The binder in this exercise covers a largely hydrophobic patch of helices and loops, with polar and charged side chains around it, on a DUF1016 N-terminal domain-containing protein from Bacteroidota. It is a helical minibinder of 85 residues. All structures and binding effects described here are computed predictions, not laboratory measurements.

Target sequence: MTQLLNKDYKNWITEIKSKIRSVQLKAATTVNASLIQFYWELGSMITEKQTAWGTSFLENMSNDLKDEFPEMKGFSVTNLKYCKLFYKQFYFSPQLGDEQDSNSPQLGDENLLPLLIQIPWGHIKLIIDKIKI

Starting binder: SSKKKVSDKEFLELLEKKLKKNTGKLKTLDEYFKFVEKHIKKYKGISKKAKKLAYIQGALFQQYKDNLEKAYKLAEQPIDFVEDQ

Computed backbone of the complex, before any changes:
Amino acid sequence: MTQLLNKDYKNWITEIKSKIRSVQLKAATTVNASLIQFYWELGSMITEKQTAWGTSFLENMSNDLKDEFPEMKGFSVTNLKYCKLFYKQFYFSPQLGDEQDSNSPQLGDENLLPLLIQIPWGHIKLIIDKIKI
Amino acid sequence: SSKKKVSDKEFLELLEKKLKKNTGKLKTLDEYFKFVEKHIKKYKGISKKAKKLAYIQGALFQQYKDNLEKAYKLAEQPIDFVEDQ
Repeated sequence: MTQLLNKDYKNWITEIKSKIRSVQLKAATTVNASLIQFYWELGSMITEKQTAWGTSFLENMSNDLKDEFPEMKGFSVTNLKYCKLFYKQFYFSPQLGDEQDSNSPQLGDENLLPLLIQIPWGHIKLIIDKIKI
Repeated sequence: SSKKKVSDKEFLELLEKKLKKNTGKLKTLDEYFKFVEKHIKKYKGISKKAKKLAYIQGALFQQYKDNLEKAYKLAEQPIDFVEDQ
């Protein structure tokens, strides 16, 4: 009986430890995923307007966002430029598809955001620095 | 040049295998990036897209290892509501 209780307890506590690890992994990625998704959207919005407005609006944008949300971080001109690069480097438009590749049945329609939402923003910026065109 | 030519798919699959074998030796993101860069240099004809994916793959390996280690640390913490570190 004691051997059975110890085995049952060990199985039970092992399952609990597994659930704790799952909860901790989910918690660590959930806030990050929301932030990375926001920076992606911000980058797409900047890219859309930059074709019409040029690049000088980023200083005004930075100031306006800091004025409205003074307790938030991430609205420096430098960070806005990284948001733009983030979107541009990891979004592949259908019209800009790479050369035909038998491994890629959906040419040009590729979004790498689902891979990147697990990575902290500081690390994504370092990836951008390595792959900048 | 003596560099080997491979498809993008084969390149990324080889990188994944090497990352799995060596992740115990790698700790920092910079170490993972240097490992990826060394792998890139061994091959020719690798597209820009594949190089981007290689850096993402290295960063994902680092992040999974870091998150897993944090989860293991917490799961092995004694259940003792009186001790607070």

Each candidate changes the binder and is compared with the parent, the best design up to that point.

What happens with Y55R and Y72F together? Binder Y55, in helix 3, rests against target K130 and I131, while Y72, in helix 4, lies against target R21.

Result: The candidate underperforms in silico and cannot be placed reliably on the target. Arginine may be unwelcome beside the positive target K130, but the loss of the hydroxyl at position 72 could also matter.

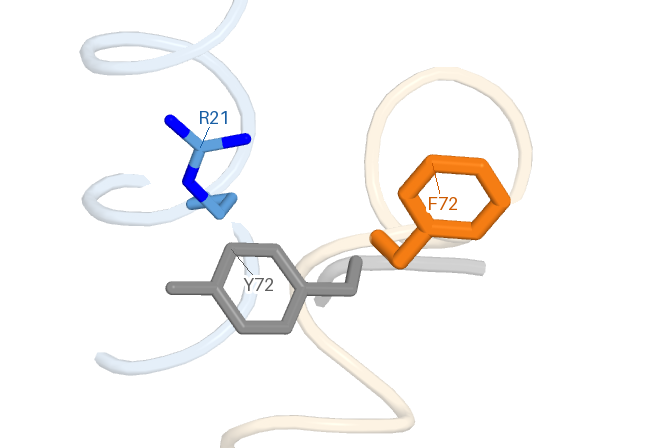
Y72F near target R21, overlaid on the parent's pose, with the old side chain gray, the new one orange and target residues blue. Here and below, any dashes link polar atoms that lie close in one sampled model; a bond that most other predictions lack is treated as absent in the text.

What does Q63N do? The glutamine, in helix 3, touches target P120.

Result: Predicted affinity is essentially unchanged, and the parent stays. The shorter amide still meets P120 and hydrogen-bonds to the backbone of target Q118. Binder Q62 gains a hydrogen bond to target H123, while Y55 loses target I131, so gains and losses may cancel.

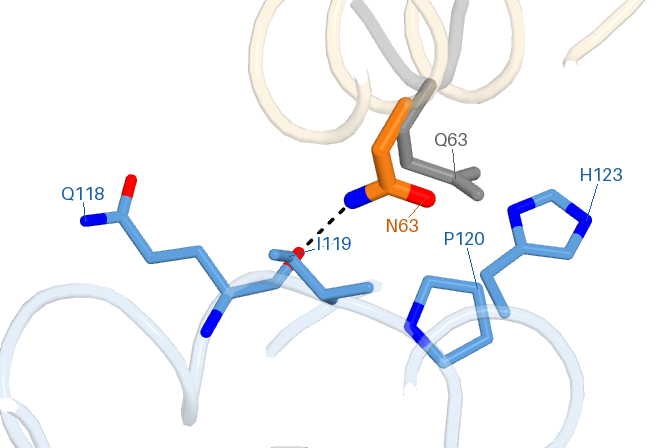
Q63N with target Q118, I119, P120 and H123.

How does the pair L29Q and Y55M fare? Binder L29, in helix 2, sits against target H123 and L126, and Y55 against target K130 and I131.

Result: Predicted affinity decreases, and no dependable binding arrangement emerges. Glutamine brings a polar group to a hydrophobic contact and methionine replaces a flat ring with a flexible chain; either could be responsible.

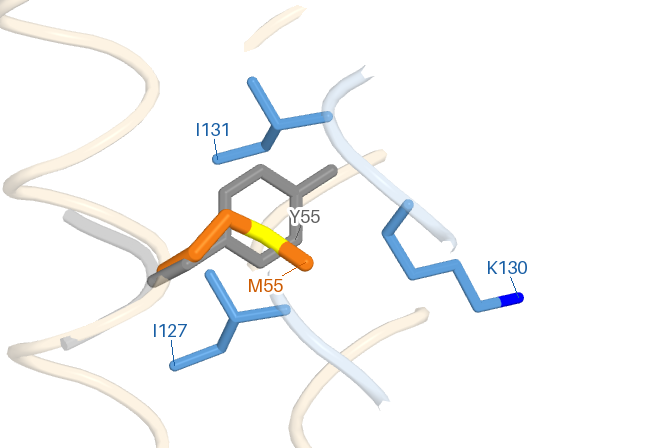
Y55M with target I127, K130 and I131.

What about T23N with L29I? T23, in helix 1, has no consistent contact with the target, whereas L29 touches target H123 and L126.

Result: This candidate outperforms the parent in silico and replaces it. N23 stays clear of the interface, I29 keeps only H123, and binder Y55 now reaches target I127. The branched isoleucine may adjust how helices 2 and 3 meet the target, though its effect cannot be separated from that of T23N.

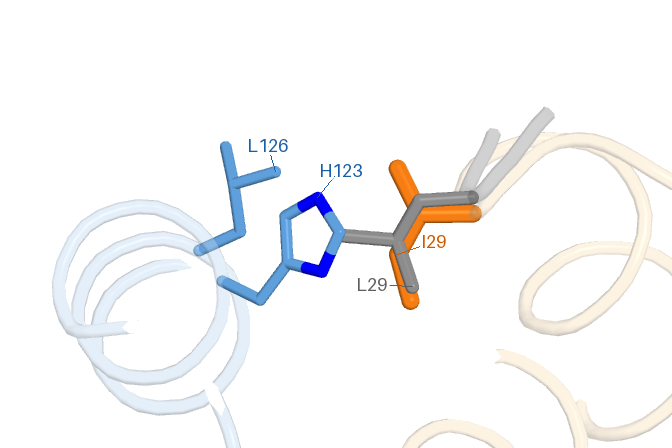
L29I with target H123 and L126.

What follows from Y55D and L60P, both in helix 3? In the new parent, Y55 contacts target I127 and K130, and L60 contacts target L115, Q118 and I119.

Result: Predicted affinity decreases sharply, and the binder's position becomes uncertain. Proline lacks the backbone NH that a helix needs, and aspartate offers little surface to I127. Both are plausible causes.

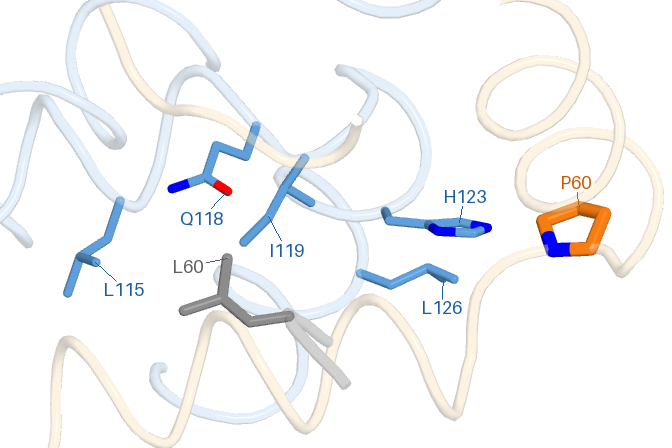
L60P overlaid on the parent's pose, with target L115, Q118, I119, H123 and L126.

How does Y55Q combine with A71F? Y55 lies across target I127 and K130, and the small A71, in helix 4, touches target R21.

Result: The candidate underperforms by a wide margin in silico, with no trustworthy placement. Phenylalanine may crowd the space beside R21, and glutamine probably covers I127 less well than a ring does.

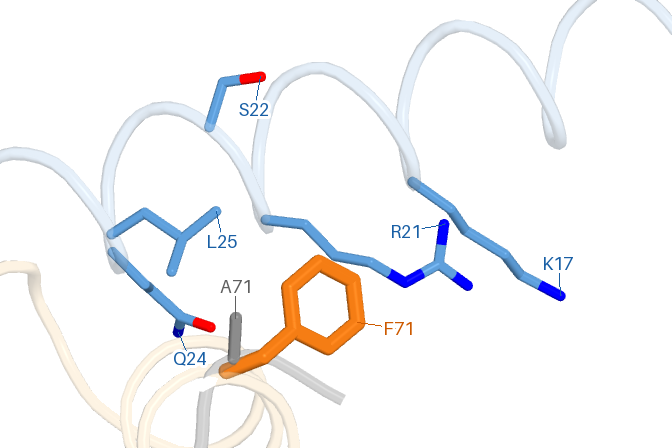
A71F overlaid on the parent's pose, with target K17, R21, S22, Q24 and L25.

What if the changes are Y55E and L60Y? The tyrosine being replaced meets target I127 and K130, and the leucine meets target L115, Q118 and I119.

Result: There is a large decrease in predicted affinity, again without a reliable complex. Glutamate could in principle pair with K130, and tyrosine may be too bulky at position 60. Positive, negative, polar and hydrophobic replacements of Y55 have all accompanied a loss, which suggests that its ring matters, although each came with a second change.

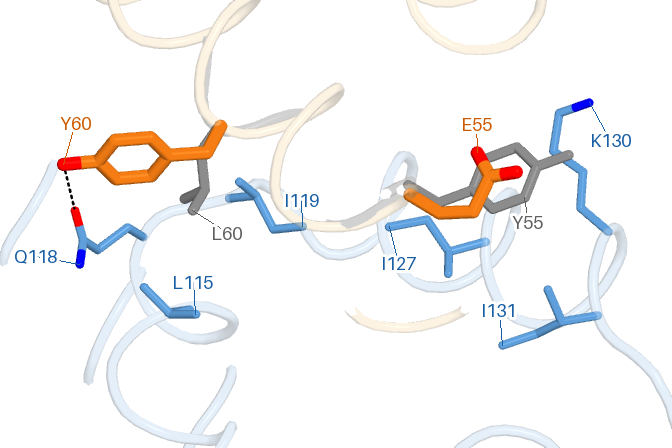
L60Y and Y55E with target L115, Q118, I119, I127, K130 and I131.

What is the effect of Q62Y alone? This glutamine in helix 3 only grazes target H123.

Result: Predicted affinity increases, and the candidate becomes the parent. Y62 settles against H123, probably because a broad aromatic ring covers the histidine better than a flexible amide can. With nothing else changed, the gain belongs to this position.

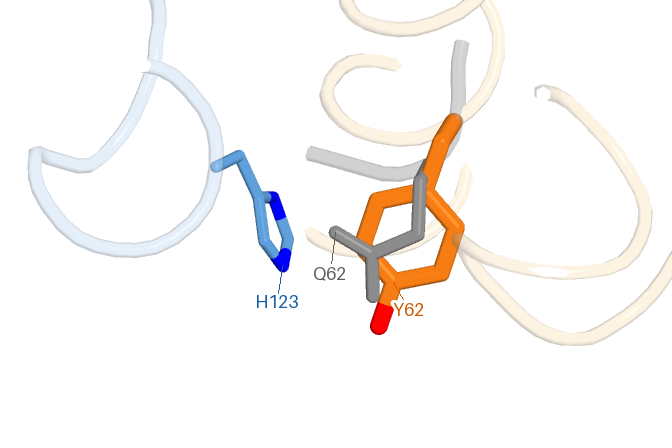
Q62Y with target H123.

How do A59S and F81Y perform? A59, in helix 3, touches target I119, while F81, in helix 4, makes no lasting target contact in this parent.

Result: The pair underperforms in silico. S59 keeps I119 and adds contact and a hydrogen bond with target H123, and Y81 remains unengaged. The binder moves, however: I29 gains target L126, but K52 loses a hydrogen bond to target Q89, I56 loses target F90 and L60 loses target L115. The new hydrogen bond apparently does not repay these losses along helix 3.

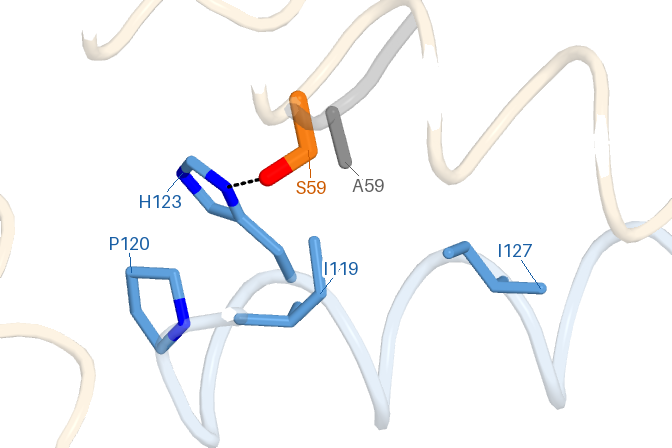
A59S with target I119, P120, H123 and I127.

What comes of A59G with Y62Q? Binder A59 sits against target I119, and Y62 against target H123.

Result: Predicted affinity decreases steeply. G59 and Q62 merely brush their former partners, and the binder repositions, bringing I29 to target L126. Y62Q undoes a change that helped by itself, so it likely explains part of the loss. Glycine may add to it by removing a methyl group and loosening the helix.

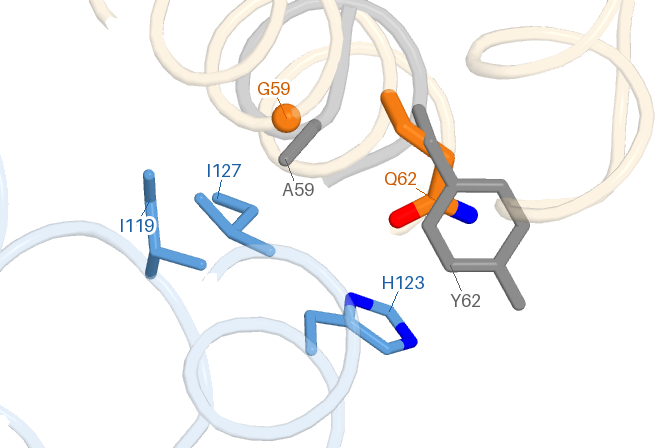
A59G and Y62Q with target I119, H123 and I127.

How does the binder respond to K52Y and A75V? K52, in helix 3, hydrogen-bonds to both the backbone and side chain of target Q89 and touches target F90 and I131. A75, in helix 4, contacts target R21.

Result: The candidate falls far short of the parent in silico. Y52 lies against the same residues without the hydrogen bonds, and V75 still meets R21. As the binder shifts, I56, L60 and Y62 lose target F90, L115 and H123, respectively. Lysine's slim chain and hydrogen-bonding tip seem to suit this spot, though valine may share the blame.

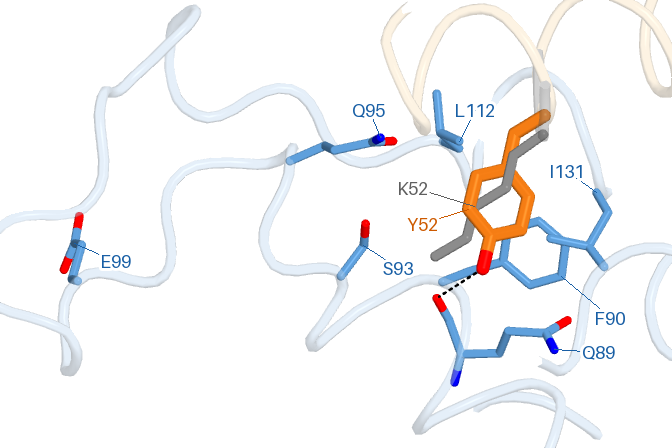
K52Y with target Q89, F90, S93, Q95, E99, L112 and I131.

What do L14K and E37D bring? L14, in helix 1, has no regular partner on the target, and E37, in helix 2, forms a salt bridge with target K130.

Result: Predicted affinity increases, so both changes pass into the new parent. K14 stays off the interface, and D37 keeps the salt bridge. The binder resettles: K49 gains a salt bridge to target E110, I29 reaches target L126 and L74 reaches target Q118. Meanwhile F33, L60 and N67 lose target K130, L115 and L25, respectively. The shorter acid may draw the binder into a better fit, but L14K could also act indirectly.

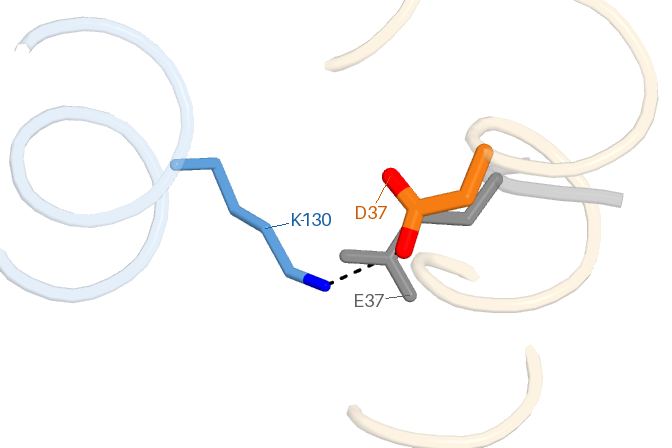
E37D with target K130.

What happens with methionine at two sites, F33M and L60M? F33, in helix 2, covers target L126 and I127, and L60 now touches target I119.

Result: This candidate underperforms in silico. M60 reaches target Q118 as well as I119, but M33 only skims target I127 and K130. In the adjusted complex, binder D37 and K49 press closer to their salt-bridge partners, while contacts with target F92 and P120 are lost and binder L74 leaves Q118. The thinner cover over L126 and I127 is a likely cause.

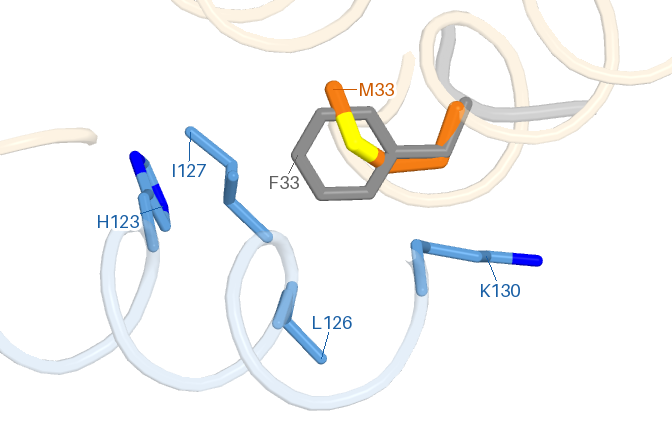
F33M with target H123, L126, I127 and K130.

How about D30S with K49E? D30, in helix 2, lightly touches target L126. K49, in helix 3, rests on target F92 and pairs with target E110.

Result: Predicted affinity decreases. S30 has no persistent contact, and E49 only brushes target L107. The binder slides, losing a hydrogen bond from K52 to target Q89 and the contacts of L74 and P78 with target Q118 and L115. Charge reversal is the likelier explanation, since it turns attraction to E110 into repulsion.

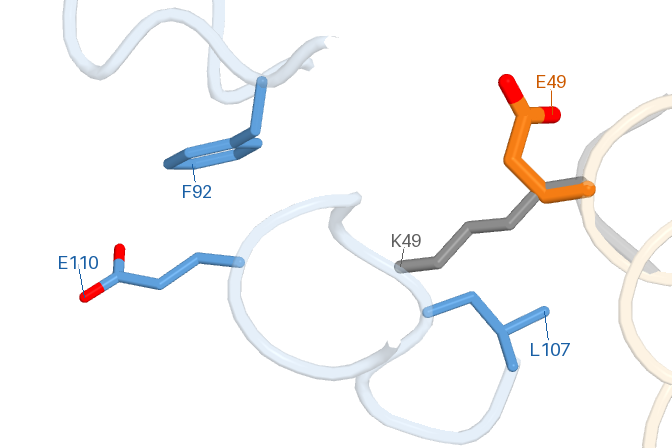
K49E with target F92, L107 and E110.

What does the combination of A59F and F81D do? A59 touches target I119, and in this parent F81 lies against target L112 and L115.

Result: The candidate underperforms heavily in silico. F59 spreads over target I119, H123 and I127, while D81 lets go of the leucines. The binder shifts and picks up some other contacts, but F33 loses target L126, Y55 loses target I127 and the salt bridge to target E110 breaks. The ring may be wedging its neighbours away, and aspartate is a poor match for leucines.

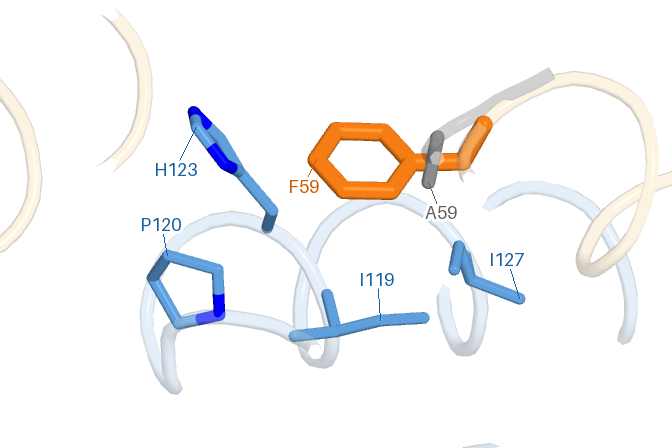
A59F with target I119, P120, H123 and I127.

What does Y62L do on its own? The tyrosine lies against target H123.

Result: Predicted affinity decreases. L62 makes only faint contact with H123, and the binder's position changes, trading contacts at target F92, Q89 and Q118 for others at K130, L115 and R21. Since glutamine also trails tyrosine here, the histidine seems to favor an aromatic ring over either an amide or an aliphatic chain.

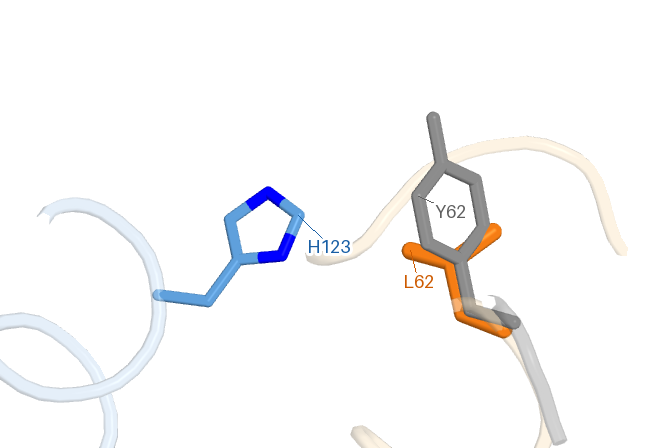
Y62L with target H123.

How do D8Y and I46L fare? D8, in helix 1, just reaches target N103, and I46, in the loop before helix 3, has no stable target contact.

Result: The parent outperforms this candidate in silico. Neither new side chain engages the target, yet the binder moves and K52 loses a hydrogen bond to target Q89. The contacts do not explain how these changes cause that.

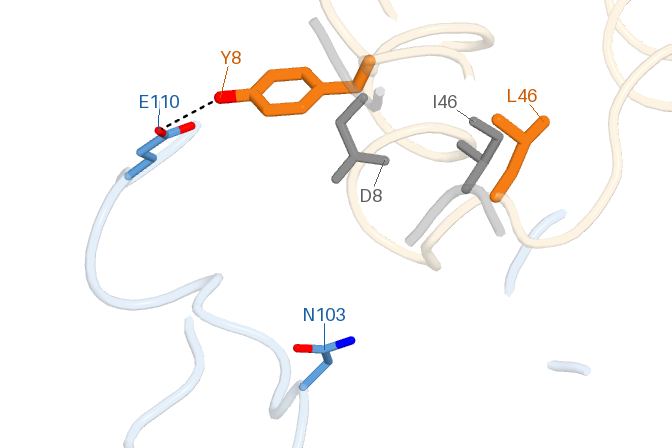
D8Y and I46L with target N103 and E110.

What is the outcome of F33G with A59S? F33 sits against target L126 and I127, and A59 against target I119.

Result: Predicted affinity decreases greatly, and the binder adopts a different orientation. G33 scarcely reaches L126, while S59 again meets I119 and hydrogen-bonds to target H123. Removing the ring probably leaves a hydrophobic patch uncovered and weakens helix 2, though serine also appeared in an earlier losing pair.

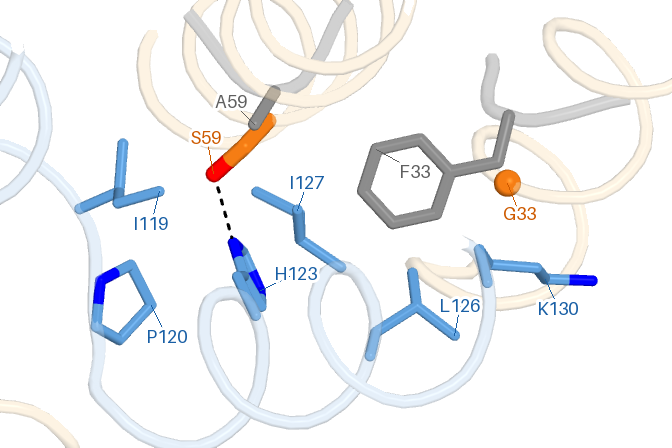
A59S and F33G with target I119, P120, H123, L126, I127 and K130.

The best design overall carries L14K, T23N, L29I, E37D and Q62Y. It far outperforms the starting binder in silico, and its interface is predicted with confidence.

Final binder: SSKKKVSDKEFLEKLEKKLKKNNGKLKTIDEYFKFVDKHIKKYKGISKKAKKLAYIQGALFYQYKDNLEKAYKLAEQPIDFVEDQ

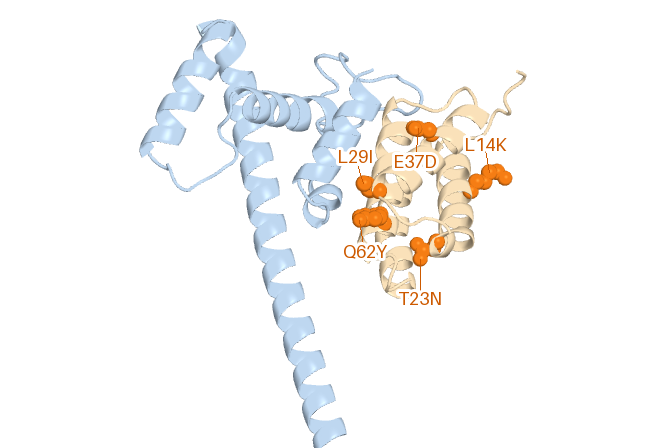
The whole final complex, with the target pale blue, the binder pale orange and side chains that differ from the start as orange spheres.

The predictions favor a binder whose helix 3 carries the interface, supported by helices 2 and 4. Aromatic side chains suit three places: Y62 against target H123, Y55 across target I127, K130 and I131, and F33 over target L126 and I127. The evidence is firmest for Y62, which was tested alone. Hydrophobic binder residues I29, L53, I56, L60, P78 and F81 cover much of the remaining patch, including target F90, L112, L115, L116, I119 and L126. At position 59, alanine is favored against target I119 over the smaller, polar and bulkier alternatives, all tested in pairs.

Around this core, the predictions favor an acid at 37 for target K130, a lysine at 49 for target E110 and a lysine at 52 for hydrogen bonds to target Q89. Position 63 accepts either amide beside target P120. They argue against removing the aromatic rings, reversing the charge at 49, putting acids against hydrophobic residues, introducing glycine or proline into the contacting helices, and adding a local contact at the expense of the fit along helix 3.